Reshaping a minibinder against a DUF7344 protein

The surface this binder covers is mostly helical, a patch of leucine, valine and alanine side chains bordered by acidic and basic residues. It belongs to a DUF7344 domain-containing protein from Haloarcula sp. Atlit-7R.

The target sequence is: MTNRSAFPELSDTEYHSLLSSKRRRATLVALADQEHPVDLTDLAVAVGAHETNTPASEVAVDDLVVLSLHHHHLPKMNDLGVLDYDPKTKRVR

The binder, three helices in 89 residues, starts as: MERLRRLKREVVRLMLSDLPPEEIARRLQRIYRELIRLLDELRGIPPSSPEEQEEYDEDIREINKAFTIIRRWMALYRRYRRRRRRRRQ

In silico complex, binder last:
């Protein structure tokens, strides 16, 4: 069985929007620098650091970044198979 | 070493840019090929001291981080391109 239909049922416009999201691209960059699994709050700091071109040691946890990652970006990226996010433990693999 | 750092910075710059996905993809593919060449160069010159070994390991880690970024995003991009082609039927 070669069932590889892991693709979500998204329109081309929805895919283009996902590819165009700077927050999601920043998330992929941040994940590459982290030891896995990555805690949500550590990821949010790293994402904020990349988005502001600031060292992570100088970035405070931004609750709005955390909430957008937890409720919006990470679930969608998980559904697409780009990463593995567990919302109960709030860790990314 | 300077070449690797420049390529890693370029990957990050492209990922954080306002460029359209098609342009990001074209440039990332070019960088991916350059990273493969760098990896081959590194594997051809084995380290001969503890300091050289540490630098080698760091370079391999940085190349792998860049590969991961590029591969994850390009996988999404290729799925997008395939779906657009199917809509034309």
């Amino acid at each position: 069985m070669t069932n590889r239909s892991a693709f979500p049922e998204l329109s081309d416009t929805e895919y283009h929007s996902l590819l165009s999201s700077k927050r999601r691209r920043a998330t992929l960059v941040a994940l590459a620098d982290q030891e896995h699994p990555v805690d949500l709050t550590d990821l949010a700091v790293a994402v904020g650091a990349h988005e502001t071109n600031t060292p992570a040691s100088e970035v405070a946890v931004d609750d709005l970044v955390v909430l957008s990652l937890h409720h919006h970006h990470l679930p969608k990226m998980n559904d697409l198979g780009v990463l593995d996010y567990d919302p109960k433990t709030k860790r990314v693999r | 070493m300077e070449r690797l750092r420049r390529l890693k910075r370029e990957v990050v710059r492209l990922m954080l840019s306002d460029l359209p996905p098609e342009e990001i993809a074209r440039r990332l593919q070019r960088i991916y090929r350059e990273l493969i060449r760098l990896l081959d160069e590194l594997r051809g010159i084995p380290p001969s001291s503890p300091e050289e070994q540490e630098e080698y390991d760091e370079d391999i880690r940085e190349i792998n981080k860049a590969f991961t970024i590029i591969r994850r995003w390009m996988a999404l991009y290729r799925r997008y391109r395939r779906r657009r082609r199917r809509r034309r039927q």

The structures and binding effects here are computed, and would need experiments to confirm them.

At the outset, binder helix 1 lays V12, M15 and L16 against the target stretch from R25 to V29. Helix 3 runs from target A32 past L19 and Y15 to D12. Each trial alters the current lead, initially this starting design.

Changing I to R at position 24, in helix 2, is expected to help greatly, and the variant becomes the current lead. Both side chains lie against target R25, so the substitution brings like charges together. Binder L16 picks up target K22, while binder D18 loses its salt bridge to that lysine. These contacts do not explain so large a gain.

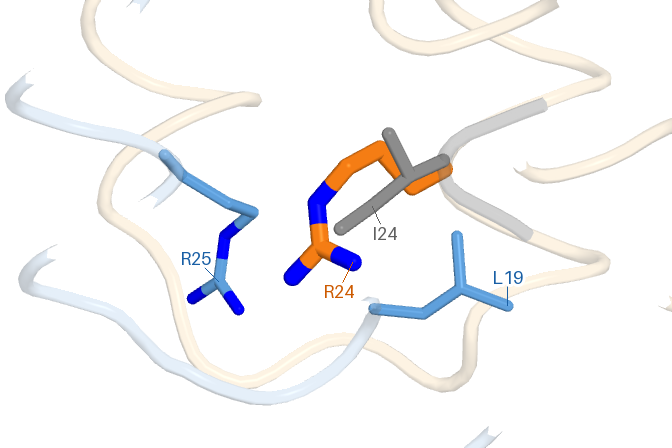
I to R at position 24, with the old side chain gray, the new one orange, and target L19 and R25 blue. Only one of the repeated predictions is pictured each time, with dashes for its possible hydrogen bonds; the discussion ignores those that don't recur across predictions.

L to I at position 76 with R to A at position 83 gives a far better predicted binder, and both helix 3 substitutions are kept. The leucine touched target L80 and V82, whereas the isoleucine meets Y15, L18, L28 and V82. Alanine gives up the arginine's hold on target L10, D12 and Y15 and rests against E9. Isoleucine, branched nearer the backbone, may fit this hydrophobic patch better, but neither substitution is tested alone.

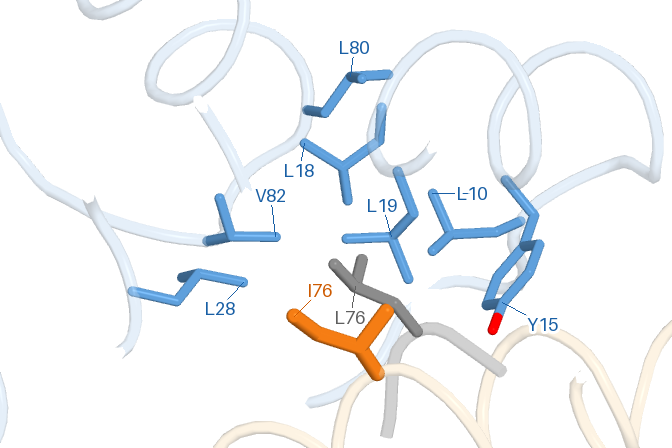
L to I at position 76, among target Y15, L18, L28, L80 and V82.

K to Q at position 65 with W to Y at position 73 is superior by the score, and the pair is carried forward. Position 65 trades target D33 for A32. Farther along helix 3, the tryptophan only grazed target Y15 and L19, while the tyrosine hydrogen bonds to Y15 and sits against L19. A smaller ring with a hydroxyl plausibly suits this partly polar spot, although binder R72 and I76 both lose target L28.

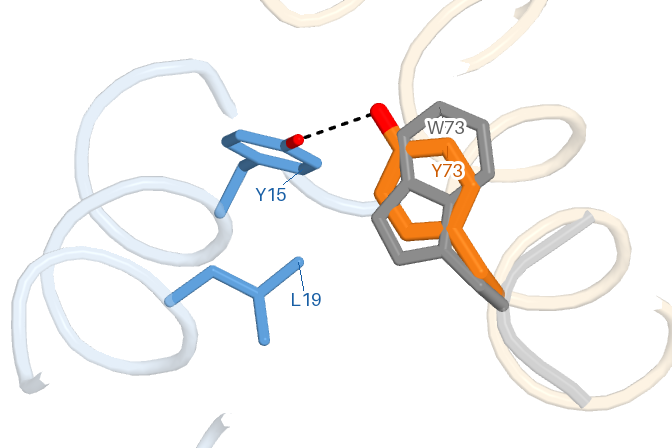
W to Y at position 73, beside target Y15 and L19.

R to L at position 72 with A to Y at position 83 is predicted to be very damaging, so the current lead stands. The leucine contacts target L28 where the arginine met L31. The tyrosine spreads from target E9 onto L10 and S11, while binder R82 loses its hydrogen bond to the backbone of target F7. Either removing the arginine or crowding the target's loop could be responsible.

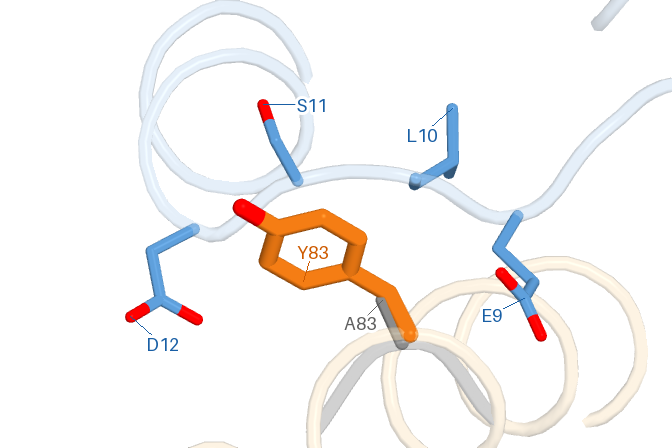
A to Y at position 83, along target E9, L10, S11 and D12.

Reverting Q to K at position 65 leaves the prediction about level, and glutamine stays. The side chain simply moves from target A32 back to D33. This suggests that the tyrosine at position 73 supplied the gain when those two positions changed together.

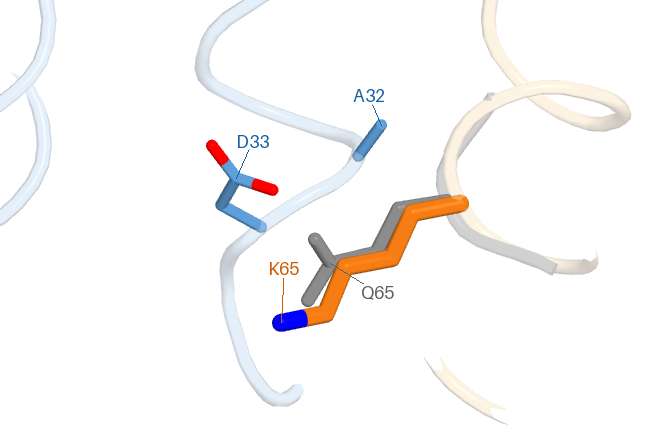
Q to K at position 65, near target A32 and D33.

S to A at position 17 is predicted to be tolerated, without a gain to carry forward. Either residue, in the loop after helix 1, only brushes target R25, so the serine hydroxyl appears dispensable.

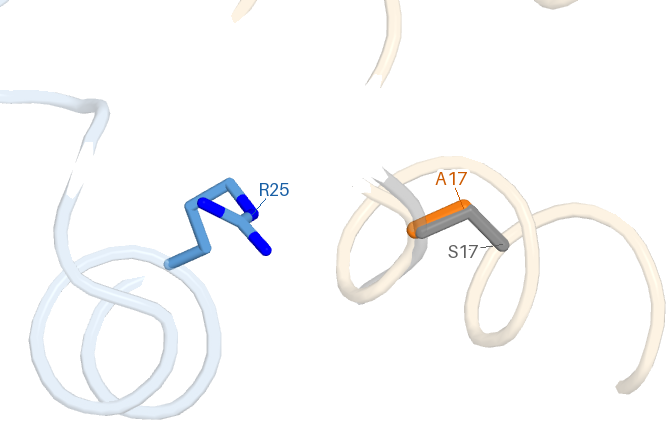
S to A at position 17, next to target R25.

The next trial pairs L to M at position 16 with D to A at position 40, and is expected neither to help nor to hurt. Methionine retains target K22, A26 and the backbone hydrogen bond to R25, but loses leucine's packing against R25 and H50. Binder R24 gains a hydrogen bond to target Y15, perhaps compensating. Position 40, in helix 2, has no lasting target contact either way. Neither substitution is kept.

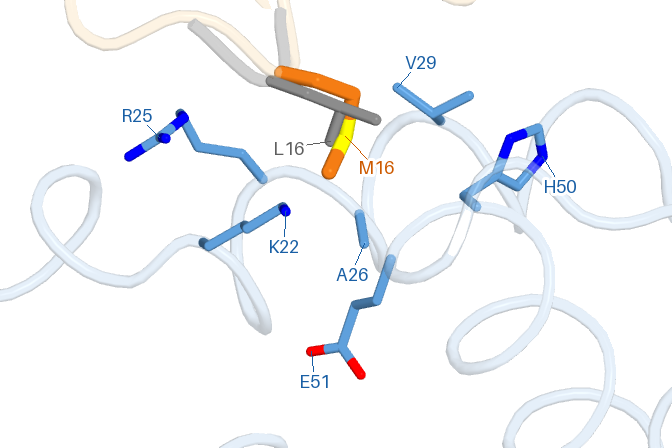
L to M at position 16, with target K22, R25, A26 and H50.

R to E at position 13, again with L to M at position 16, is also neutral by the score and is set aside. The methionine behaves as before. Position 13, in helix 1, does not steadily engage the target, which probably explains why even a charge reversal matters so little.

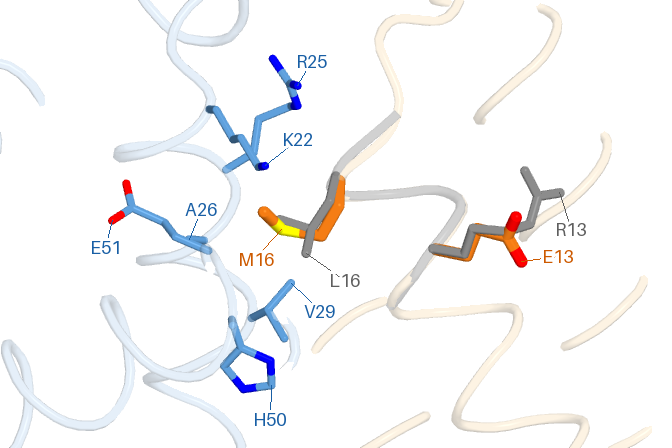
L to M at position 16 and R to E at position 13, with target K22, R25, A26 and H50.

Substituting R to M at position 87 makes essentially no predicted difference, and the current lead is unchanged. A salt bridge from the end of helix 3 to target D12 disappears, with nothing in its place. Binder R84 also pairs with that aspartate and may make R87 redundant.

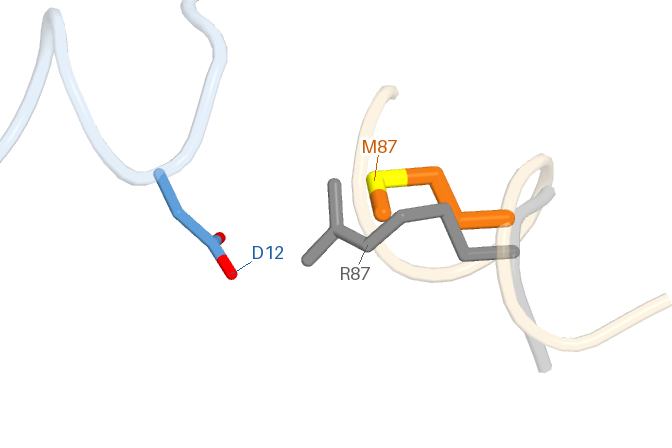
R to M at position 87, with target D12.

L to I at position 16 with R to I at position 86 yields a poorer predicted binder and is dropped. Binder I16 still touches target K22, A26 and H50, but loses both packing and backbone hydrogen bonding with R25. Binder I86 forfeits the arginine's salt bridge to target E9, and the hydrogen bond from binder Y73 to target Y15 also goes. Any of these losses could contribute.

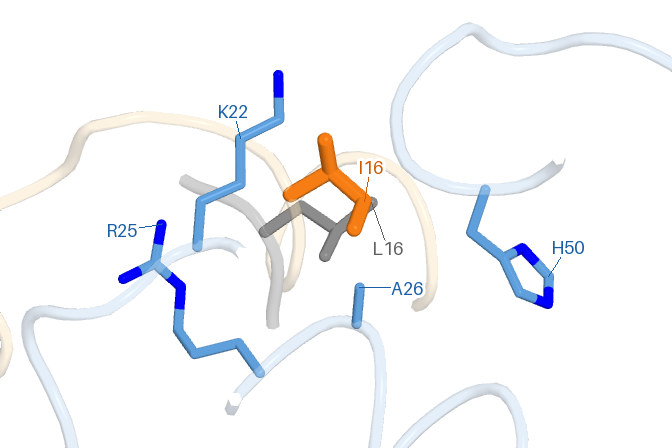
L to I at position 16, beside target K22, R25, A26 and H50.

T to F at position 68 with Y to Q at position 80 is expected to hurt, and neither is retained. In helix 3, the phenylalanine extends beyond target A32 to L31 and H36. The glutamine hydrogen bonds to target D12 and touches Y15 and L19, where the tyrosine lay against D12 and Y15. The binder also shifts on the target, so the added contacts may come at the expense of the overall fit.

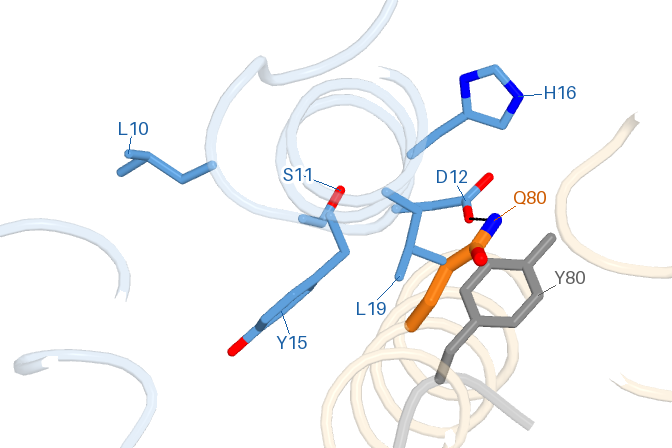
Y to Q at position 80, near target D12, Y15 and L19.

A to H at position 83 with R to Q at position 84 is predicted to be tolerated but does not displace the current lead. Histidine adds a hydrogen bond to target E9 and reaches L10 and S11, while glutamine turns a salt bridge with target D12 into a hydrogen bond. Position 83 can apparently hold a ring, which casts some suspicion on the leucine at 72 in the earlier pairing with tyrosine.

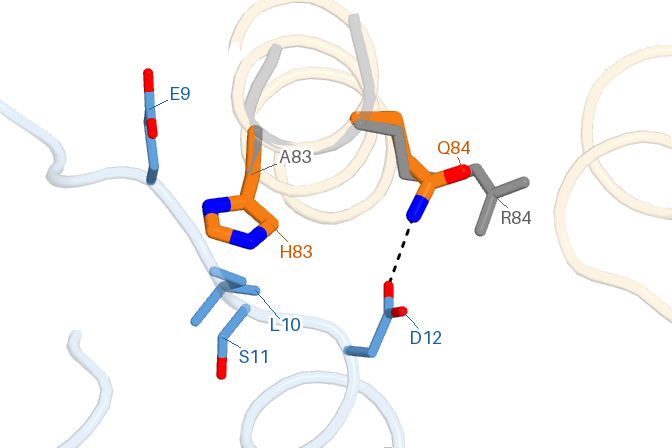
A to H at position 83 and R to Q at position 84, along target E9 through D12.

Q to K at position 65 with R to H at position 79 is far inferior by the score and is discarded. The lysine, here salt bridged to target D33, was neutral alone, which points to position 79. There the arginine reaches from helix 3 to target F7, E9 and L10 and hydrogen bonds to the backbone of P8 and L80, while its own backbone bonds with that of L10. Histidine touches only target Y15, and is probably too short to tie those segments together.

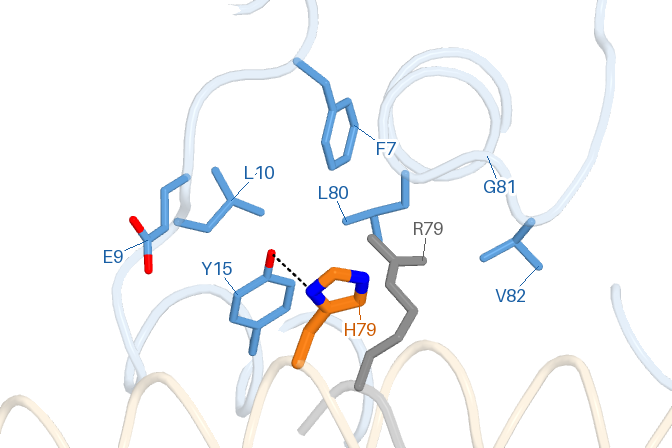
R to H at position 79, among target F7, E9, L10, Y15 and L80.

I to G at position 69 with R to Y at position 82 is expected to hurt badly, and the current lead holds. The isoleucine covered target V29 and A32, but glycine scarcely reaches A32, and binder V12 loses target V29 too. The tyrosine abandons the arginine's contacts with target E9 and the F7 backbone. Glycine may also loosen helix 3, though the two substitutions cannot be separated.

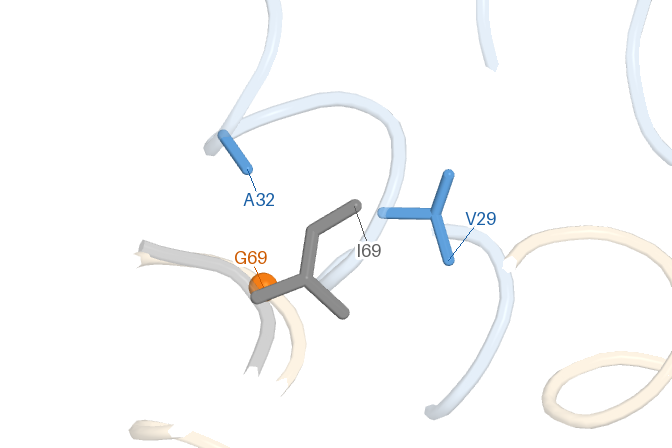
I to G at position 69, opposite target V29 and A32.

R to L at position 24 makes a poorer predicted binder, so arginine remains. Leucine removes the like-charge pairing with target R25 and hardly contacts it. Meanwhile binder L16 loses target K22 and its backbone bond to R25, and binder P21 moves from target Y15 to H16. Since isoleucine also fares worse, arginine may act indirectly, through how its neighbors sit.

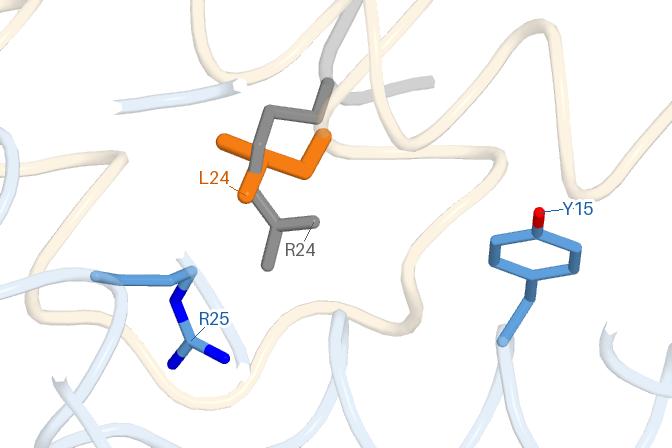
R to L at position 24, with target Y15 and R25.

S to Y at position 17 is about even by the score and is not adopted. The ring only skims target R25, as serine and alanine do, although binder L16 loses target K22. Side-chain size seems to matter little at this loop position.

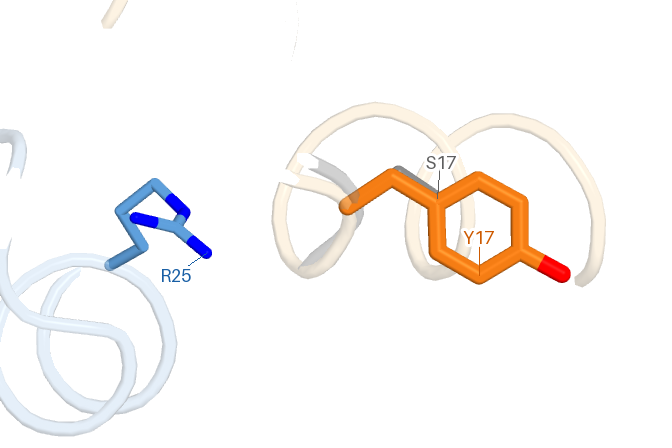
S to Y at position 17, beside target R25.

The best design overall, a far better predicted binder than the start, carries R24, Q65, Y73, I76 and A83.

Its sequence is: MERLRRLKREVVRLMLSDLPPEERARRLQRIYRELIRLLDELRGIPPSSPEEQEEYDEDIREINQAFTIIRRYMAIYRRYRRARRRRRQ

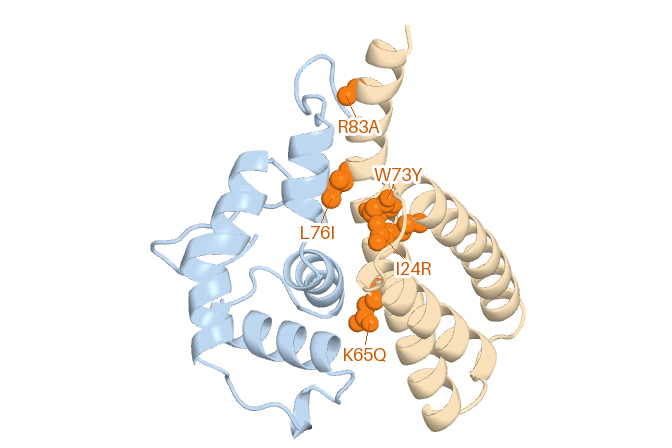
The final complex, with the target pale blue, the binder pale orange and the side chains that differ from the start as orange spheres.

Against this target, the predictions favor a hydrophobic center. Binder V12, M15, L16 and I69 cover the target from K22 to A32, and binder I76 meets target Y15, L18 and V82. Beside them, a tyrosine at binder position 73 hydrogen bonds to target Y15. Arginine is favored at position 79, where it bridges separate stretches of target backbone, and at position 24, for less evident reasons. Binder positions 13, 17, 40, 65 and 87 accept the alternatives tried, and position 16 accepts methionine.

The predictions disfavor histidine at 79 and leucine or isoleucine at 24. On the weaker evidence of paired substitutions, they also argue against glycine at 69, isoleucine at 16, phenylalanine at 68, and giving up binder Y80 or the arginines at 72, 82 and 86.